# Reading an antibody interface with VapD, side chain by side chain

The target was the bacterial endoribonuclease VapD: MAAAGLKGELAMAKYAIAFDLDTDTLSKTYTGNSHTNAYTDIKNTLEKYGFIRQQGSVYFGNETVDAVKTVMAARKLASKYEWFEPSVRDIRMLRIEDDNDLMVAFRDDD

The starting antibody Fv, with its heavy (HC) and light (LC) chains each numbered sequentially, was: VH: QVQLVQSGAEVKKPGASVKVSCKAFGYTFKYHIMHWVRQAPGQGLEWVGWIYPYNDQKRYAQKFQGRVTMTRDTSISTAYMELSRLRSDDTAVYYCARVGQSTGGGLDSWGQGTMVTVSS VL: DIQMTQSPSSVSASVGDRVTIACQASQYVSNALNWYQQRPGKAPQLLIYAASRLQSGVPSRFSGSGSGTDFTLTINSLQPEDFATYYCQQDLVDYSTFGGGTKLEIK

Nothing here was measured at the bench; every structure and every effect on binding came from a model.

## The light chain's third loop and the heavy chain's aromatics

The first design carried LC L92N, which, put simply, was predicted to make the binder stick far less tightly. The leucine had rested against Y39 on a VapD helix, and with asparagine no reliable complex emerged. The two side chains are similar in size, so the likely problem was putting a polar amide against an aromatic ring.

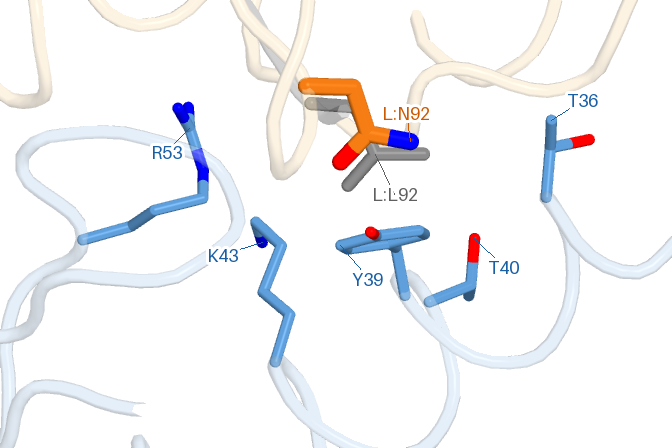
LC L92N overlaid on the earlier pose near target Y39 and T40, with the old side chain gray, the new one orange and target residues blue. Each close-up shows one of several predicted models, with close polar atoms joined by dashes; only those that persist from model to model count as bonds in the text.

With HC W50Q/LC D94H introduced, the predicted affinity fell steeply. HC W50 had leaned on target Q55, while LC D94 had hydrogen-bonded to target Q55, G56 and S57. The variant could not be placed with confidence, and either the lost ring or the lost carboxylate could have been responsible.

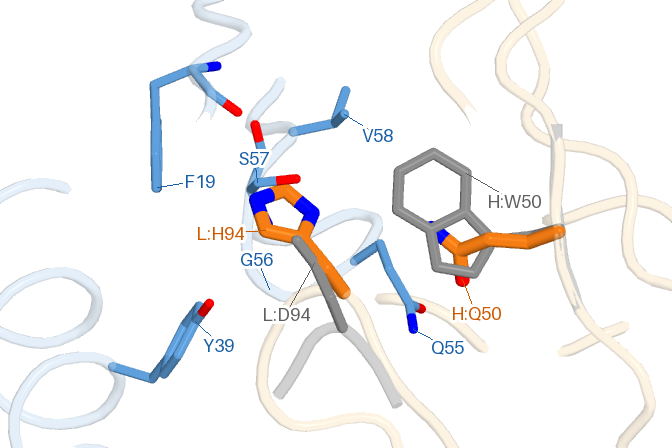
HC W50Q/LC D94H overlaid on the earlier pose, with target Q55, G56, S57 and V58.

What HC Y31D/LC A32E produced was much weaker modelled binding. HC Y31 had covered target I96 and E97, and LC A32 had only grazed target R53. No trustworthy pose remained to inspect, though an aspartate beside a hydrophobic residue and another acid seemed a poor match.

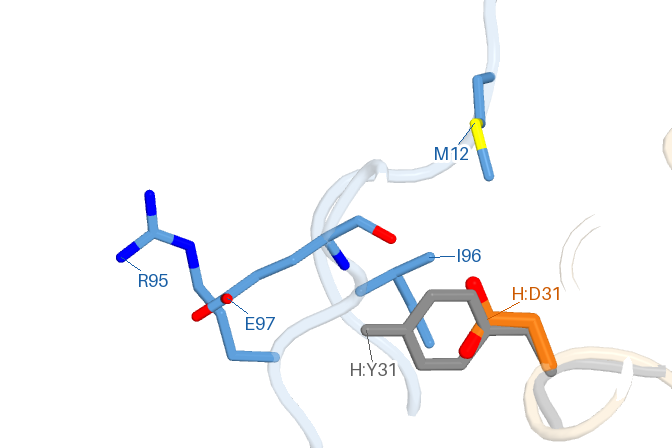
HC Y31D overlaid on the earlier pose, beside target I96 and E97.

## The heavy chain loops and VapD's strands

Following HC Q101L, the binder was predicted to bind far more strongly. The glutamine had reached toward target A11 and M12, whereas leucine settled onto the strand residues Q54 and F60. HC Y31 and I33 also gained backbone hydrogen bonds to target Q54, suggesting that the new hydrophobic contact seated the neighboring loop better. This became the best design so far, and the base for the next replacements.

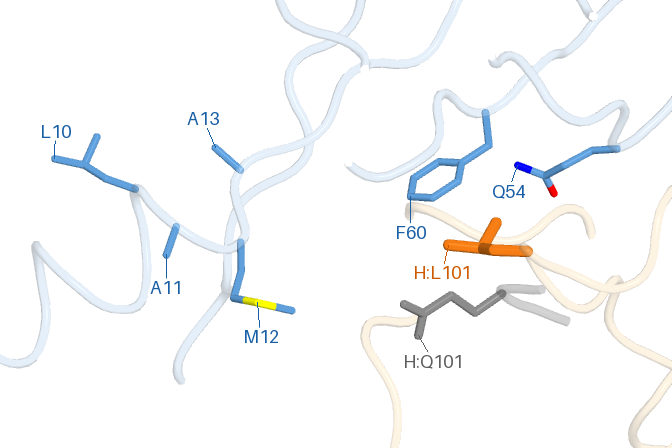
HC Q101L with target A11, M12, Q54 and F60.

In plain terms, HC Y54I left the predicted grip about as it was. Tyrosine had lain across target L94 and I96 and hydrogen-bonded to the backbone of R95; isoleucine only brushed the first two. The ring and its hydrogen bond appeared dispensable, but the replacement was not kept at this point.

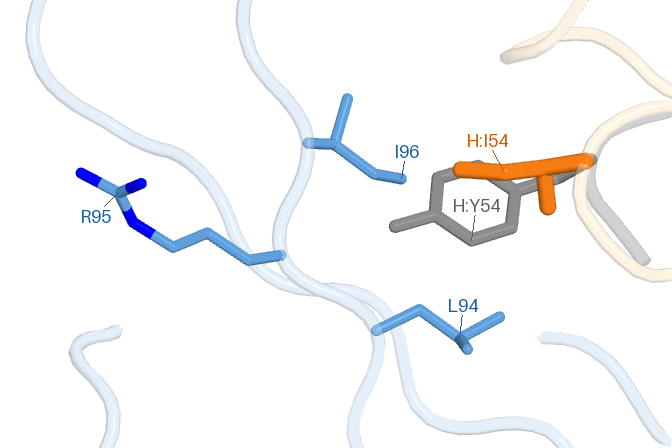
HC Y54I beside target L94, R95 and I96.

With HC G105L in place, computed affinity dropped sharply. The glycine had shared a backbone-to-backbone hydrogen bond with target R53, and the variant had no convincing pose. Such a close approach may have depended on glycine's small size or unusual backbone freedom.

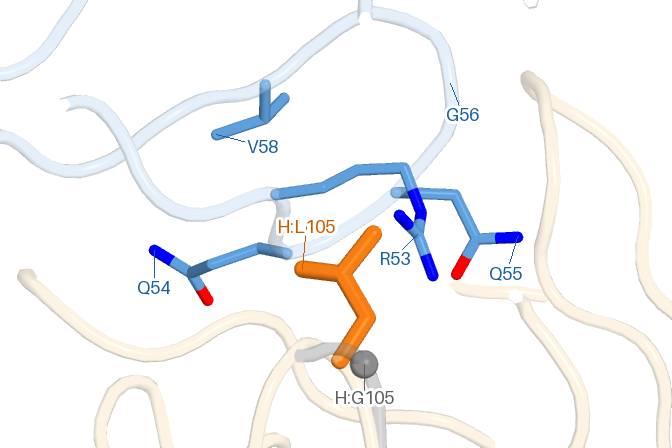
HC G105L overlaid on the earlier pose, near target R53, Q54 and Q55.

## VapD's G56–S57 loop and the nearby helix

The result of LC D94L was far weaker predicted binding. Aspartate had nestled against target G56 and S57, hydrogen-bonding to both backbones and to the serine side chain. A leucine side chain can make none of those bonds, which probably explained why the model found no secure arrangement.

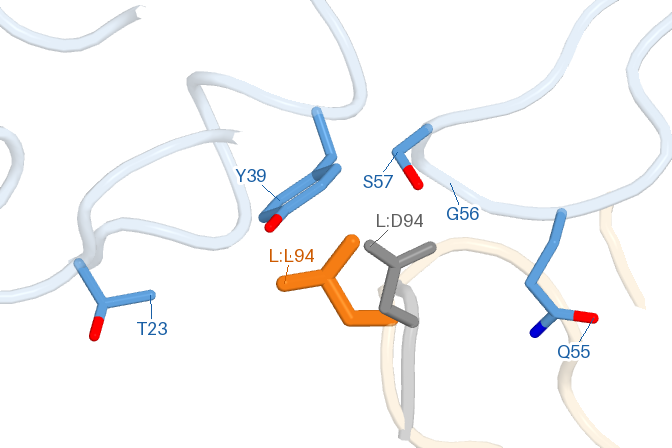
LC D94L overlaid on the earlier pose, beside target G56 and S57.

Following HC S102R/LC Y28D, the binder was expected to bind more weakly. HC R102 turned a glancing contact with target I52 into a firm one and formed a salt bridge with E63. Meanwhile, LC D28 gave up the tyrosine's contact with target T40 and only skimmed N37. The lost aromatic packing may have outweighed the new salt bridge, but neither replacement was tried alone.

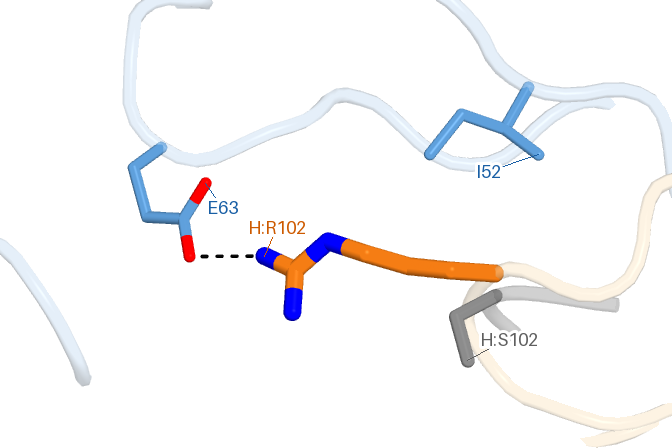
HC S102R with target I52 and E63.

Simply put, HC K30S/LC S30R made the modelled binder hold on much less tightly. HC K30 had made no lasting contact with VapD, while LC S30 had hydrogen-bonded to target K43. That made the light chain replacement the likelier cause, although there was no dependable structure to check.

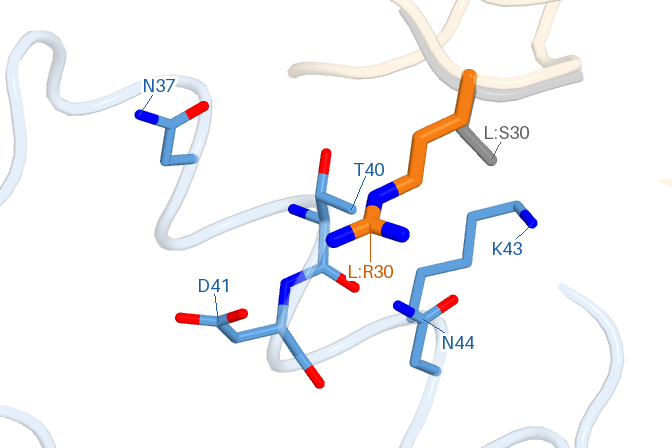
LC S30R overlaid on the earlier pose, near target T40, K43 and N44.

With LC S30R introduced alone, predicted affinity again fell a long way, and the pose was again uncertain. This replacement was therefore enough to do the damage. It put a long, positive side chain where a small hydroxyl had met target K43, plausibly causing both crowding and repulsion.

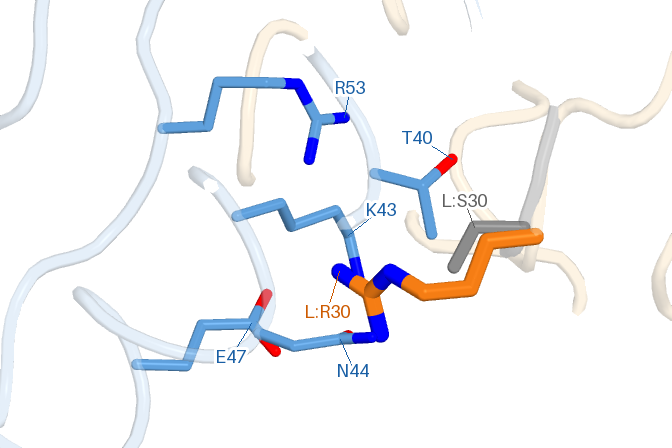
LC S30R overlaid on the earlier pose, with target K43, E47 and R53.

## Where both chains meet VapD

HC H35F/LC L92V yielded much weaker computed binding, with no clear docking geometry. HC H35 had hydrogen-bonded to target Q55, which a phenylalanine ring cannot do, and LC L92 had pressed on target Y39, which a shorter valine might not reach. This design could not separate the two effects.

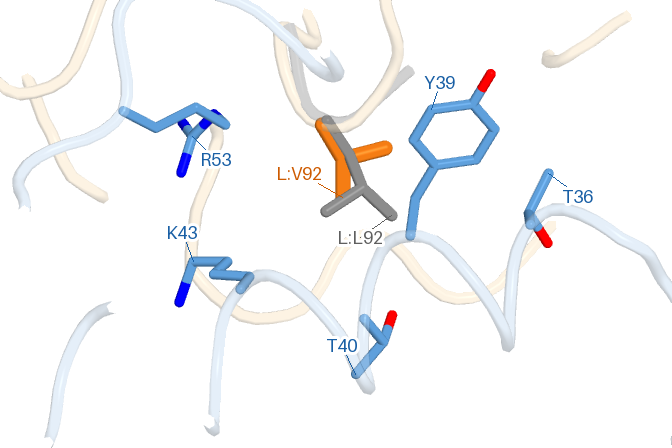
LC L92V overlaid on the earlier pose, near target Y39 and T40.

After HC L101P/LC D94E, the binder was predicted to bind far more weakly. HC P101 hardly reached target Q54 and F60, and the hydrogen bonds from HC Y31 and I33 to target Q54 vanished, as did that from HC H35 to target Q55. LC E94 bonded to target Y39 and S57, but lost aspartate's bonds to the loop backbone and approached the like-charged target D20. Both replacements could have contributed.

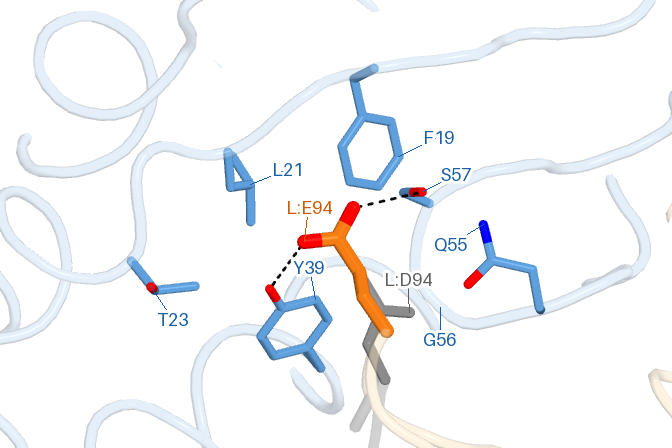
LC D94E among target Y39, G56 and S57.

In short, HC W50N/LC D91W greatly loosened the predicted hold on VapD. HC W50 had covered target Q55 and V58, and LC D91 had held target R53 through a salt bridge and a backbone hydrogen bond. The pair removed a broad packing surface and a complementary charge at once, and no credible complex was found.

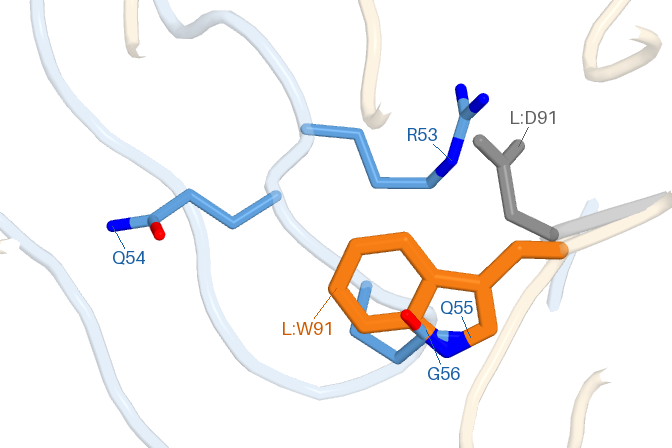
LC D91W overlaid on the earlier pose, beside target R53 and Q55.

With LC S30N/D94E introduced, modelled affinity fell heavily. LC N30 kept the hydrogen bond to target K43 and added packing against T40 and K43. LC E94 still bonded to target S57 but again missed the loop backbone, and HC H35 and Y54 lost their hydrogen bonds to VapD. Glutamate's extra length was the natural suspect, though it was never tested alone.

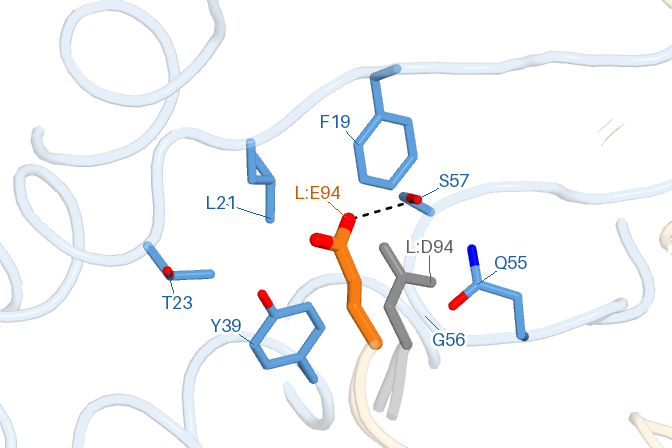
LC D94E with target Y39, Q55, G56 and S57.

What LC L92V produced on its own was far weaker predicted binding, without a well-defined pose. Valine is hydrophobic like leucine, but shorter and branched closer to the backbone. Taken with the asparagine result, this suggested that the contact with target Y39 needed leucine's shape as well as its nonpolar surface.

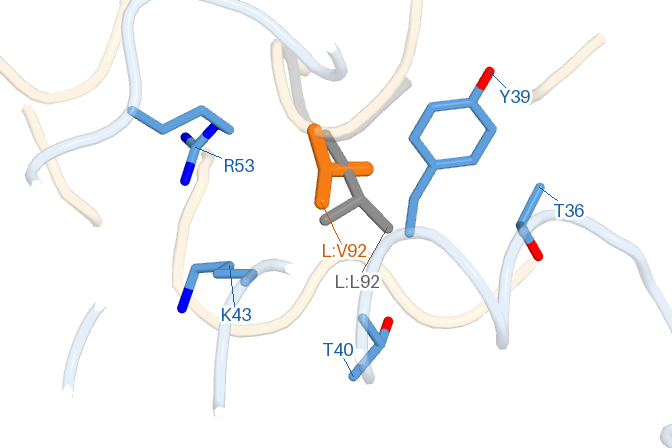
LC L92V overlaid on the earlier pose, with target T36, Y39 and K43.

## The patch around VapD's F60, L94 and I96

Following HC Y31Q/Y54I, the binder was predicted to bind more strongly. HC Q31 gave up the tyrosine's hydrogen bond to the backbone of target E97, kept its contacts with Q54 and I96, and added packing against F60. HC I54 now sat firmly on target L94 and I96, and HC N55 also reached L94.

Since HC Y54I alone had changed little, the gain seemed to require HC Y31Q, either by itself or together with its partner. Two slimmer side chains may have let the loops fit this patch more closely. Both were carried forward in the new best design so far.

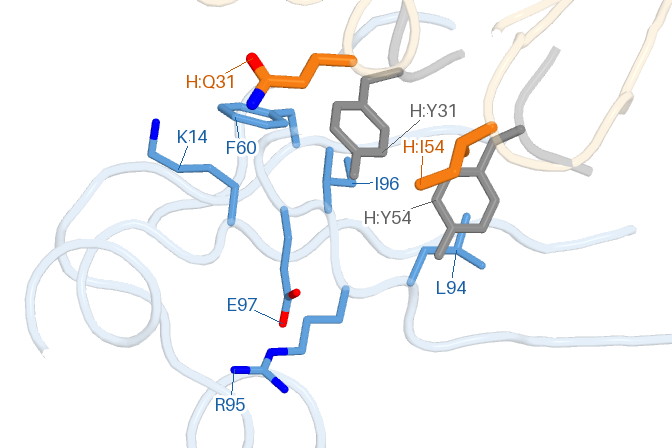
HC Y31Q/Y54I with target F60, L94, I96 and E97.

## The side chains facing VapD's R53 and Q55

Put simply, LC D91Y was predicted to make the binder stick much less tightly. Aspartate had paired with the positive charge of target R53, and the neutral, bulkier tyrosine gave no reliable pose. The missing salt bridge, crowding or both could account for that.

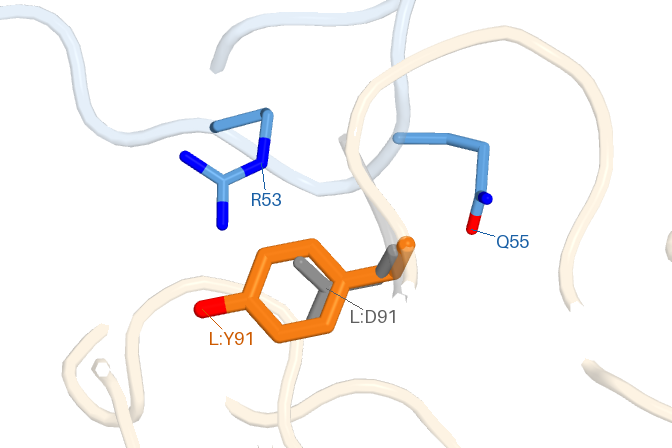
LC D91Y overlaid on the earlier pose, beside target R53 and Q55.

With HC W50L introduced, computed affinity plunged. Tryptophan had spanned target Q55 and V58, and with leucine the model could not settle on a complex. Hydrophobicity alone apparently did not substitute for the broad, flat ring.

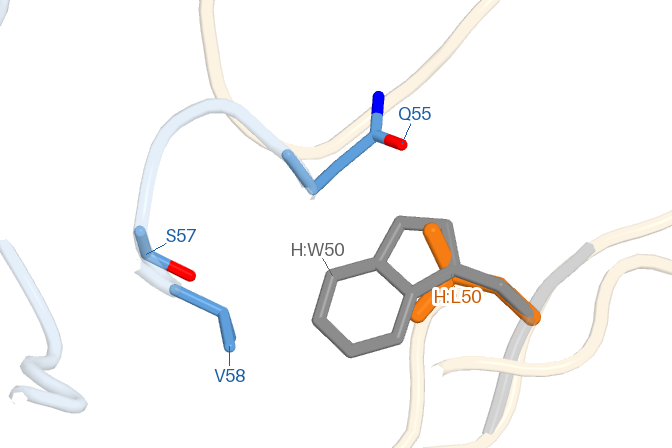
HC W50L overlaid on the earlier pose, near target Q55, S57 and V58.

## What VapD wants from a binder

The best design overall carried HC Y31Q/Y54I/Q101L and an unchanged light chain. It was predicted to bind far better than the start, with moderate confidence in the modelled interface.

Its sequence was: VH: QVQLVQSGAEVKKPGASVKVSCKAFGYTFKQHIMHWVRQAPGQGLEWVGWIYPINDQKRYAQKFQGRVTMTRDTSISTAYMELSRLRSDDTAVYYCARVGLSTGGGLDSWGQGTMVTVSS VL: DIQMTQSPSSVSASVGDRVTIACQASQYVSNALNWYQQRPGKAPQLLIYAASRLQSGVPSRFSGSGSGTDFTLTINSLQPEDFATYYCQQDLVDYSTFGGGTKLEIK

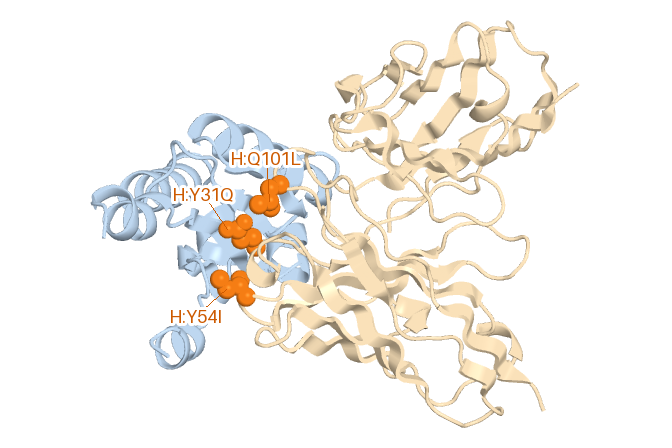
The whole final complex, with VapD pale blue, the binder pale orange and side chains that differ from the start as orange spheres.

The predictions favored a binder that gripped VapD's R53–V58 stretch with both chains. On the light chain, that meant aspartate at LC 91 to pair with target R53, and aspartate at LC 94 to bond with the target's G56–S57 backbone. On the heavy chain, it meant tryptophan at HC 50 over target Q55 and V58, and glycine at HC 105 against the backbone of target R53.

Around that center, the models preferred well-fitted packing: leucine at HC 101 on target Q54 and F60, and leucine at LC 92 on target Y39. Glutamine at HC 31 together with isoleucine at HC 54 suited the target's F60, L94 and I96 patch better than two tyrosines.

The predictions argued against arginine at LC 30 beside target K43, bulk at HC 105, large neutral residues in place of either aspartate, and smaller or more polar side chains at HC 50 and LC 92. Even a replacement as mild as leucine to valine at LC 92 carried a large predicted cost, so shape appeared to matter here as much as chemical class.